# Substitutions in an antibody Fv modelled against ribonuclease VapC

The starting design was an antibody Fv that sat against a largely helical face of the bacterial ribonuclease VapC, with loops from both variable domains in contact. Every structure and binding outcome described here is a computed prediction, with no experimental measurement behind it.

Target sequence: MRFLLDTCVLSELLRAVPAQPVVDWIAAQEEVDLCISVLTVGEIHKGAEKVSDPARRTKIRKWLERDLTERFYGRILPIDIQVARVWGTVQAKAEANGRPMPAIDGLIAATAIAHDLTVVTRNTRDMEISGVSLLNPWTS

Starting design: VH: QVQLVQSGAEVKKPGASVKVSCKAFGYTFTSYDIHWVRQAPGQGLEWVGWIRPSRGDTKYAQKFQGRVTMTRDTSISTAYMELSRLRSDDTAVYYCARPGPLLMLGALAVWGQGTMVTVSS VL: DIQMTQSPSSVSASVGDRVTIACRASQDVLRVLNWYQQRPGKAPQLLIYAAALLQSGVPSRFSGSGSGTDFTLTINSLQPEDFATYYCQQSFEYPYTFGGGTKLEIK

In silico complex, binder last:
């Protein structure tokens, strides 16, 4: 595992016209190198629940529960005690520098730091104070 | 280079079983499911099921439930499909296929060359 | 199960023509729709995934479009090597299902 995918990367792939640099970057990767946080699963579920058409909402939810969970089997990282300790350390440093991270972003950064991963995201500024390795495939 | 290489053609009698192998090259075998798809002569493509090599869990199309068994040997990066109680309408080319990365949403990006299974009395 | 209906079942065309193949899903499959080319005696090959994205190495004369239930594959400037059967397939839910195929014959 090398890369922790942020929610925005997965959301981009579901758009009608995804950004080509993101498409190209994902297509170049080995599946074993890609993982996601349990928080990313939760955020995608939240987005699916907000779809206004009930039939489409049900189809998206069913697809996410089956394909996403099965595709990332063994590569969905939990928020465990190790991650929580890292989160406490990085969040305290961010707060001391007047740049607190949003809670989800801080936990994603902490997950990546705990597992020596690069976070793949559009919003590198939100996590840069954590010192986590970051990659923005939109600018490649 | 990513490649799937299948076992050779088989001729079977009705009521027999056949076991087709699919050896993976050029990638981490346990990182992707192996799907099986068949094609009867002059007909279209029909999904049989998949195996997940990491855990050995399977999913079969309802039509094949009870007659198909998919297994794997991770030490030699090989998946197997066994079809029992063969009938003449099981005569087909059997393909193994691997999905692409996440972006490809389960699209079958890599295919084996196919194994012809002929069931005749 | 999700039924995939292709039309036409066969088409005869000349080199340089534009050919369009239609695929309809019986249920909404979002953009989780793929296209395969199968040349005589060969395994299928992925052409297009996620309705419109080209597989690596596929010529730019191939394009896909659509979402939901209605999809098209277009071949611009048909070449002799495009003689094959084309299949659409949904990978939205199990069982994966394929269209009946469209045989492209080149005059």
């Amino acid at each position: 595992m090398r890369f922790l995918l942020d929610t925005c990367v997965l959301s981009e792939l579901l758009r009608a016209v995804p950004a080509q640099p993101v498409v190209d970057w994902i297509a170049a990767q080995e599946e074993v190198d890609l993982c996601i946080s349990v928080l990313t699963v939760g955020e995608i579920h939240k987005g699916a629940e907000k779809v206004s058409d009930p039939a489409r909402r049900t189809k998206i939810r069913k697809w996410l529960e089956r394909d996403l969970t099965e595709r990332f089997y063994g590569r969905i990282l939990p928020i465990d005690i190790q991650v929580a300790r890292v989160w406490g350390t990085v969040q305290a440093k961010a707060e001391a520098n007047g740049r607190p991270m949003p809670a989800i972003d801080g936990l994603i950064a902490a997950t990546a730091i705990a597992h020596d991963l690069t976070v793949v995201t559009r919003n590198t500024r939100d996590m840069e104070i954590s010192g986590v390795s970051l990659l923005n495939p939109w600018t490649s | 280079q990513v490649q799937l290489v299948q076992s050779g053609a088989e001729v079977k009698k009705p009521g027999a079983s056949v076991k087709v192998s699919c050896k993976a090259f050029g990638y981490t075998f346990t990182s992707y499911d192996i799907h099986w798809v068949r094609q009867a002569p002059g007909q279209g493509l029909e999904w049989v099921g998949w195996i997940r090599p990491s855990r050995g869990d399977t999913k079969y199309a309802q039509k094949f439930q009870g007659r198909v068994t998919m297994t794997r040997d991770t030490s030699i990066s090989t998946a197997y499909m066994e079809l029992s109680r063969l009938r003449s309408d099981d005569t087909a080319v059997y393909y193994c296929a691997r999905p692409g990365p996440l972006l490809m949403l389960g699209a079958l990006a890599v295919w084996g060359q196919g194994t012809m299974v002929t069931v005749s009395s | 199960d999700i039924q995939m209906t292709q039309s036409p079942s066969s088409v005869s065309a000349s080199v340089g023509d534009r050919v369009t193949i239609a695929c309809r899903a019986s249920q909404d499959v979002l953009r989780v729709l793929n296209w395969y080319q199968q040349r005589p005696g060969k395994a299928p090959q992925l052409l297009i995934y996620a309705a419109a994205l080209l597989q690596s190495g596929v010529p730019s004369r191939f394009s896909g479009s659509g979402s939901g239930t209605d999809f098209t594959l277009t071949i611009n400037s048909l070449q002799p090597e495009d003689f094959a059967t084309y299949y659409c397939q949904q990978s939205f839910e199990y069982p994966y299902t394929f269209g009946g195929g469209t045989k492209l014959e080149i005059k």

Binder residues carry the prefix H: (heavy chain) or L: (light chain), and target residues have none. Numbering is sequential along each chain rather than by an antibody scheme.

CDR-H3 placed H:L102 against F72, H:L103 among L13, V23, I26 and A27, and H:L105 against W63, while its backbone hydrogen-bonded to R71. Nearby, H:Y32 met E31, H:R52 met E70 and H:R55 met Y73. In the light chain, L:D28 and L:E93 formed salt bridges with R56 and K62, and L:F92 rested on K59 and W63. L:R31 hydrogen-bonded to the backbone of L13 and R15.

## Round 1: L:D28→E

With L:D28→E in place, the target was predicted to be engaged better than by the starting design. The CDR-L1 aspartate had formed a salt bridge with R56, whereas the longer glutamate only grazed R56 and K59. L:R31 gained a contact with P18, but these changes did not clearly explain the improvement. The variant became the working design.

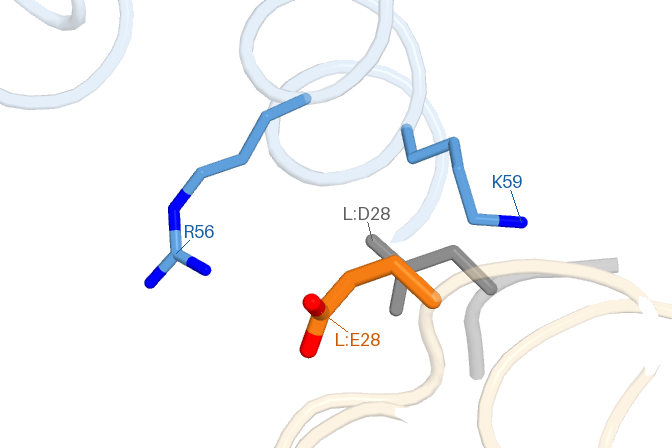
L:D28→E beside R56 and K59, with the old side chain in gray, the new one in orange and target residues in blue. Throughout, dashed lines are the polar contacts of just the one model drawn; the description keeps to bonds found in a majority of the models.

## Round 2: H:R55→S, H:G100→L, H:P101→S and H:L102→F

When H:R55→S, H:G100→L, H:P101→S and H:L102→F were made, predicted binding was poorer. H:S55 lost the contact with Y73, and H:L100 lost glycine's backbone hydrogen bond to R71. H:F102 reached beyond F72 to E31, L34 and R71, but the pose shifted and H:L103 left A27. R71 gained a salt bridge with H:D33 while also approaching the like-charged H:R52. Reshaping CDR-H3 may have disturbed the fit, and the set was not kept.

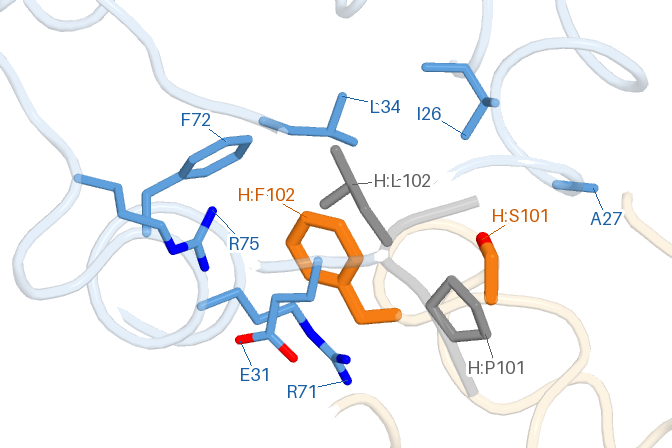
H:L102→F and H:P101→S near I26, A27, E31, L34, R71 and F72.

## Round 3: L:R31→Y and L:Q55→H

The variant carrying L:R31→Y and L:Q55→H was modelled to bind more loosely than the working design. In CDR-L1, tyrosine retained arginine's hydrogen bonds to the L13 and R15 backbone and added L14, but no longer touched P18. Neither residue at L:55 contacted the target steadily. The contacts gave no clear reason for the decline, and both substitutions were dropped.

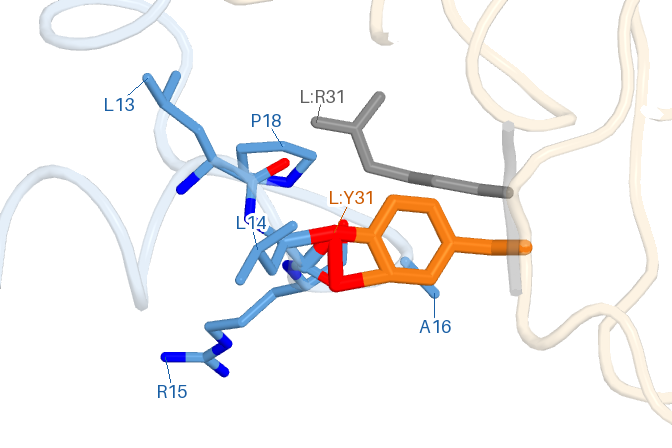
L:R31→Y alongside L13, L14, R15, A16 and P18.

## Round 4: L:R31→Y and L:E93→D

With L:R31→Y and L:E93→D in place, computed engagement was worse. The tyrosine again hydrogen-bonded to the target backbone, while the shorter acid in CDR-L3 switched its salt bridge from K59 to R66. The shared tyrosine was a plausible cause in this round and the previous one, since a positive charge may suit backbone carbonyls better, but it was not tested alone. The working design was unchanged.

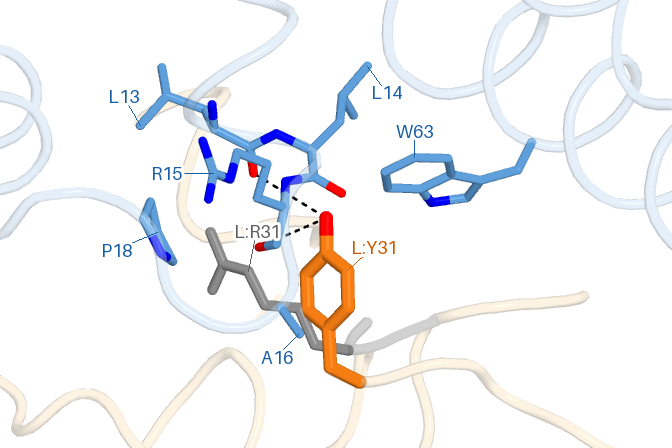
L:R31→Y with the L13–A16 segment, P18 and W63.

## Round 5: H:Y32→R, H:R52→K, H:P101→R and L:F92→Y

When H:Y32→R, H:R52→K, H:P101→R and L:F92→Y were made, binding was expected to be far poorer. Beforehand, H:Y32 had rested on E31, H:R52 on E70, and L:F92 on K59 and W63, while H:P101 brushed E31 and R71. The variant could not be placed reliably on the target, so no new contacts could explain the loss. It was set aside.

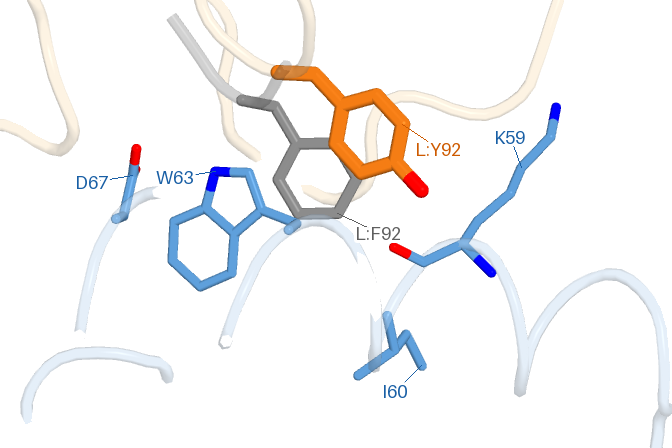
L:F92→Y with K59, I60, W63 and D67.

## Round 6: H:R52→Y, H:P101→Q, L:R31→F and L:Y94→W

The Fv bearing H:R52→Y, H:P101→Q, L:R31→F and L:Y94→W was predicted to bind far more loosely and was not retained. Phenylalanine could not supply the side-chain hydrogen bonds of L:R31, and the other substitutions altered residues next to E70, R71 and R66. No dependable pose emerged, leaving the cause open. Each set that replaced H:P101 had fared worse, which tentatively suggested that proline helped to shape CDR-H3.

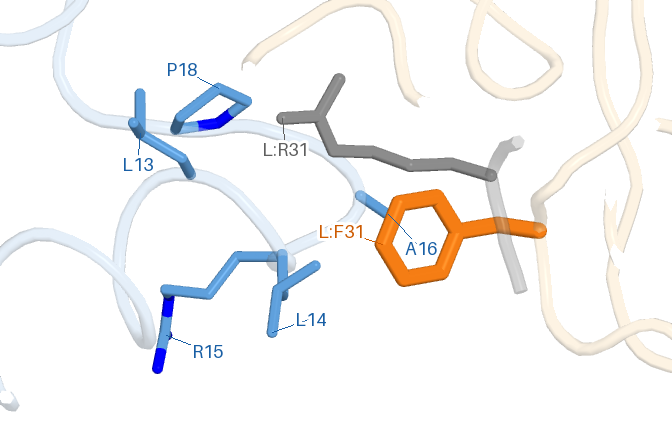
L:R31→F with L13, L14, R15, A16 and P18.

## Round 7: H:Y32→L and H:L103→F

With H:Y32→L and H:L103→F in place, the target was predicted to be engaged far better. H:L103 had contacted V23, I26 and A27 in the working design, and phenylalanine extended this to L13, probably filling the hydrophobic patch more completely. In CDR-H1, leucine kept tyrosine's contact with E31, and the neighbouring H:T28 and H:S31 settled against V32 and E31. Some light-chain contacts with L13, P18 and V23 were lost. The substitutions shared the credit, and both entered the working design.

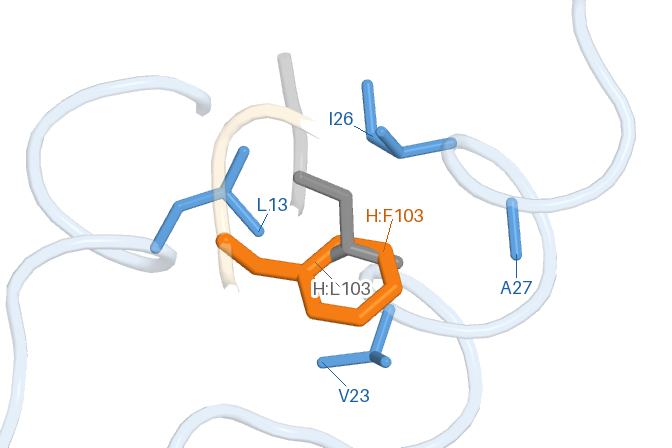
H:L103→F among L13, V23, I26 and A27.

## Round 8: L:Y49→F

When L:Y49→F was made, modelled binding was poorer. This framework position had no stable target contact with or without its hydroxyl, yet CDR-H1 lost its contacts with E31 and V32. The effect was presumably indirect, perhaps through the seating of the loops. Tyrosine was retained.

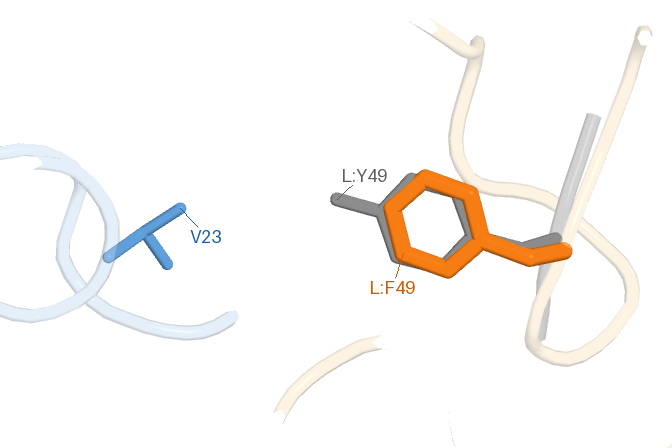
L:Y49→F shown with V23.

## Round 9: H:L32→V and L:L30→V

The variant with H:L32→V and L:L30→V was computed to bind more loosely. H:V32 only skimmed E31, where leucine had packed, and L:V30 kept I60 but lost W63. A salt bridge between H:R55 and E70 also disappeared. Valine was probably too short at one or both sites, and the leucines stayed.

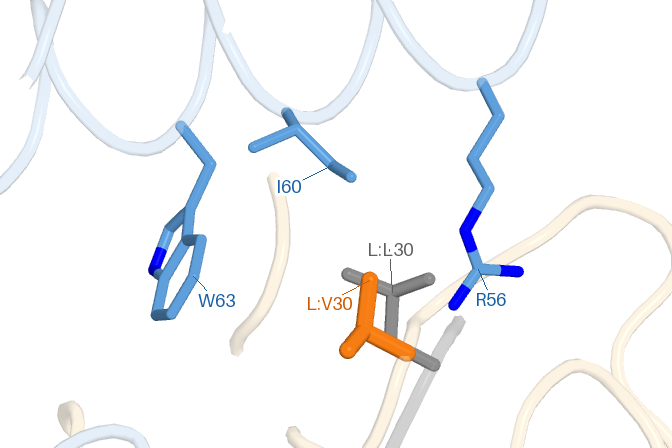
L:L30→V near R56, I60 and W63.

## Round 10: L:F92→L

With L:F92→L in place, the target was predicted to be engaged about as well as by the working design. Leucine preserved the packing of this CDR-L3 position against K59 and W63, although the backbone hydrogen bond to R66 was absent and L:L30 traded W63 for R56. An aromatic ring therefore seemed unnecessary here. The working design was left as it was.

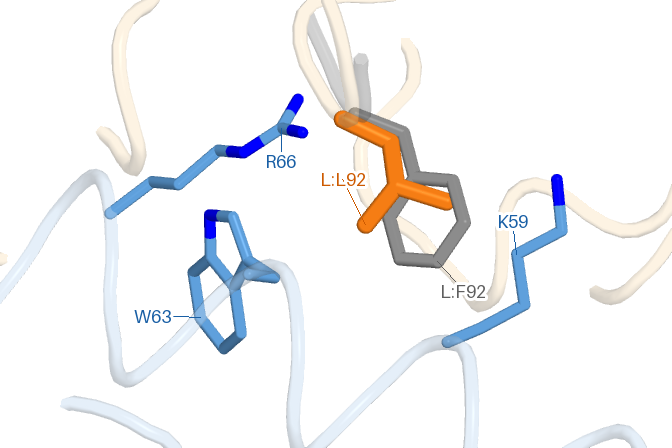
L:F92→L beside K59, W63 and R66.

## Round 11: H:F103→L and H:L105→R

When H:F103→L and H:L105→R were made, expected binding was far poorer. Leucine at H:103 no longer reached A27. Arginine at H:105 kept W63 and added L14, but placed a charge against largely nonpolar side chains. Both reduced packing and the cost of stripping water from that charge may have contributed. Neither substitution was carried forward.

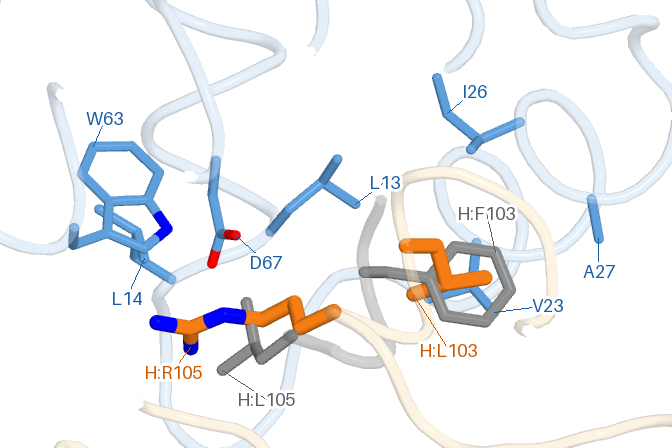
H:F103→L and H:L105→R with L13, L14, V23, I26, A27 and W63.

## Round 12: H:D33→L, L:E28→D, L:L53→R and L:F92→L

The Fv carrying H:D33→L, L:E28→D, L:L53→R and L:F92→L was predicted to bind more tightly. H:D33 had made no lasting contact, whereas leucine lay against E70, plausibly a better neighbour for that acid than another negative charge. E70 lost its salt bridges with H:R52 and H:R55 but gained a hydrogen bond from L:Y94.

In CDR-L2, L:R53 rested on P18, which leucine had only brushed. The restored L:D28 kept the R56 salt bridge and added packing against K59, and L:L92 preserved phenylalanine's contacts. The gain could not be assigned to any one substitution, and all four passed into the working design.

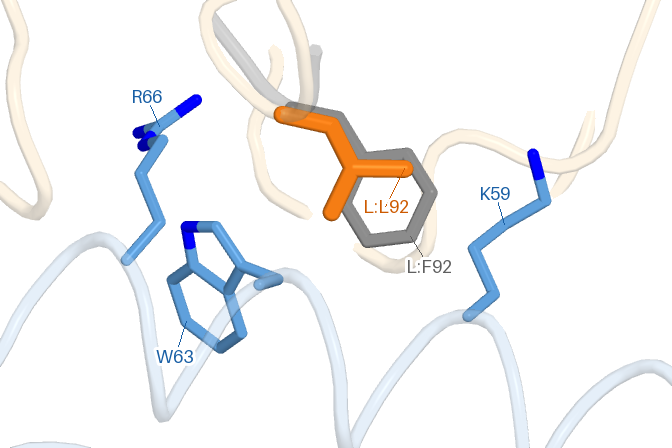
L:F92→L with K59, W63 and R66 around it.

## Round 13: L:Y96→F

With L:Y96→F in place, modelled engagement was about equal to that of the working design. Both rings at this CDR-L3 position made only glancing contact with R66, suggesting that the hydroxyl contributed little. The substitution was not adopted.

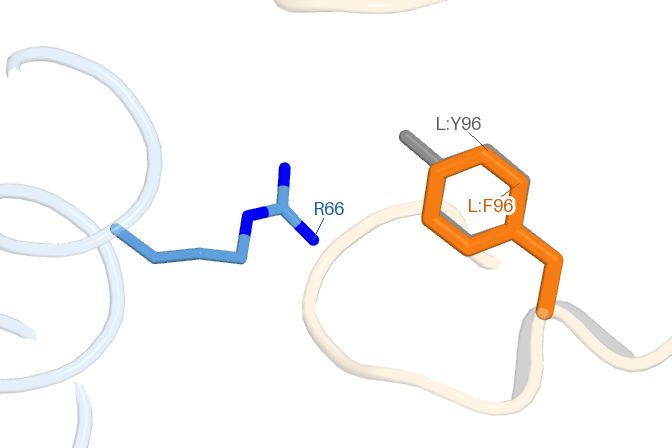
L:Y96→F near R66.

## Round 14: H:L105→F and L:Y96→F

When H:L105→F and L:Y96→F were made together, predicted binding was comparable. H:F105 extended leucine's contact with W63 to L13 and L14, and H:T28 gained a hydrogen bond to E30, while L:F96 remained at the margin of R66. The added contacts brought no evident benefit, so the working design stood.

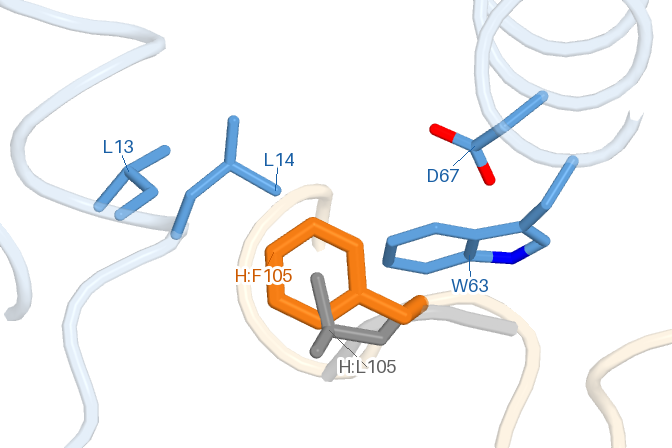
H:L105→F with L13, L14, W63 and D67.

## Round 15: H:L102→I and H:L105→Y

The variant with H:L102→I and H:L105→Y was computed to bind much like the working design. Isoleucine held R71 and F72 but gave up L10 and L13. Tyrosine kept W63, added L14 and hydrogen-bonded to the backbone of L13 and L14. The loss and gain may have offset each other, or both may have been minor. Neither substitution was kept.

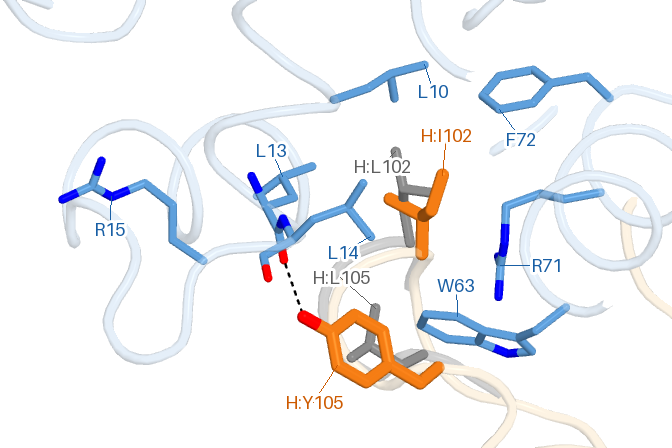
H:L102→I and H:L105→Y with L10, L13, L14, W63, R71 and F72.

## Round 16: H:L102→F and L:R31→M

With H:L102→F and L:R31→M in place, the target was predicted to be engaged less well. H:F102 acquired L14, D67 and L68 but lost F72. Methionine stayed against A16 without arginine's hydrogen bonds to the L14 and R15 backbone. Either loss could have accounted for the result, and the pair was dropped.

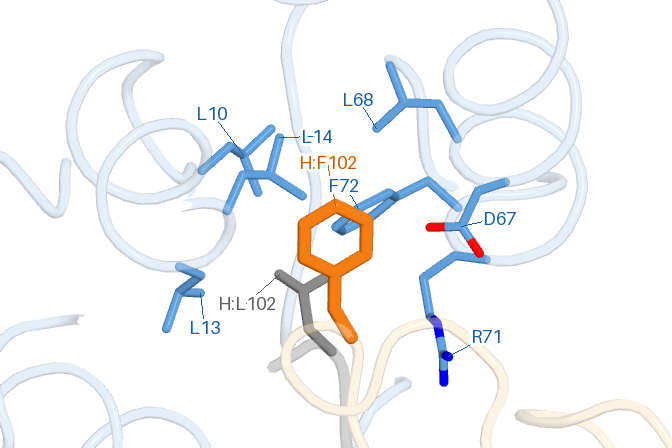
H:L102→F among L10, L13, L14, D67, L68, R71 and F72.

## Round 17: H:G100→R, H:L102→I, H:F103→V and L:L92→F

When H:G100→R, H:L102→I, H:F103→V and L:L92→F were made, binding was expected to be far poorer. The model gave no trustworthy pose, so only the former contacts offered clues. Arginine introduced bulk and positive charge where the glycine backbone had bonded to R71, and valine was probably too small for the patch that H:F103 had covered. The set was not carried forward.

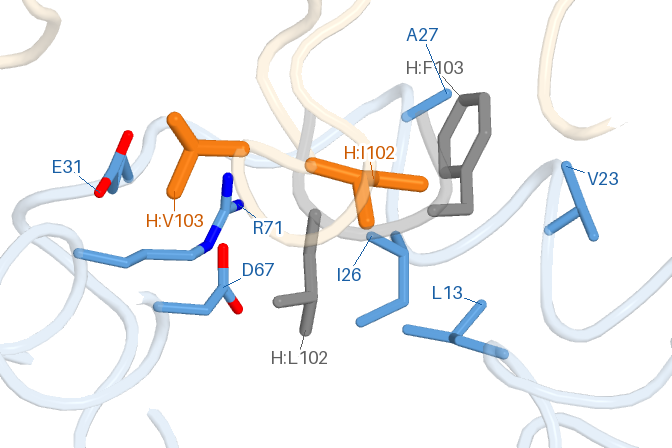
H:L102→I and H:F103→V with L13, V23, I26, A27, E31, D67 and R71.

## The final design

The best design overall came from round 12 and was predicted to bind far better than the start, with a confidently modelled interface. It carried H:Y32→L, H:D33→L, H:L103→F, L:L53→R and L:F92→L, while L:28 had returned to aspartate.

Final design: VH: QVQLVQSGAEVKKPGASVKVSCKAFGYTFTSLLIHWVRQAPGQGLEWVGWIRPSRGDTKYAQKFQGRVTMTRDTSISTAYMELSRLRSDDTAVYYCARPGPLFMLGALAVWGQGTMVTVSS VL: DIQMTQSPSSVSASVGDRVTIACRASQDVLRVLNWYQQRPGKAPQLLIYAAARLQSGVPSRFSGSGSGTDFTLTINSLQPEDFATYYCQQSLEYPYTFGGGTKLEIK

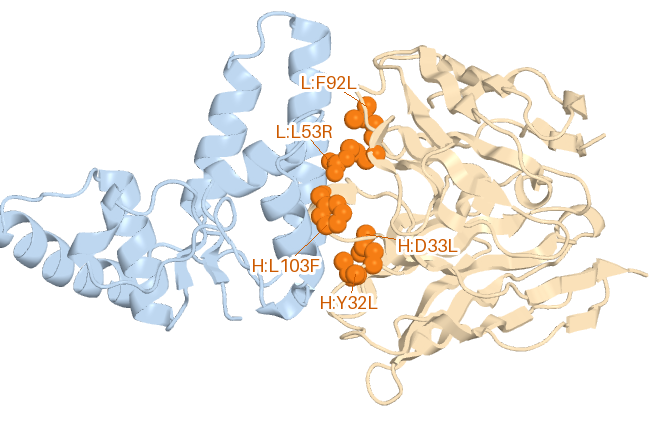
The whole final complex, with the target in pale blue, the binder in pale orange and side chains that differ from the start as orange spheres.

## What the predictions favored

The predictions favored a hydrophobic CDR-H3, with phenylalanine at H:103 covering L13, V23, I26 and A27, and leucine at H:102 reaching L10, L13, R71 and F72. Against W63, designs with leucine, phenylalanine or tyrosine at H:105 fared alike, as did those with leucine or phenylalanine at L:92. Leucines at H:32, H:33 and L:30 supplied further packing against E31, E70 and I60.

Around this core, the preferred designs used arginine at L:31 to hydrogen-bond with the target backbone near R15, and acids at L:28 and L:93 to face the basic R56 and K59. They also kept H:G100, H:P101 and the framework residue L:Y49.

The predictions argued against a positive charge at H:105, smaller side chains at H:103, valines at H:32 and L:30, phenylalanine at H:102, and replacement of L:R31 or the CDR-H3 glycine and proline. Those cautions all came from combined substitutions, so they were less certain than the one against removing the L:Y49 hydroxyl, which weakened predicted binding on its own.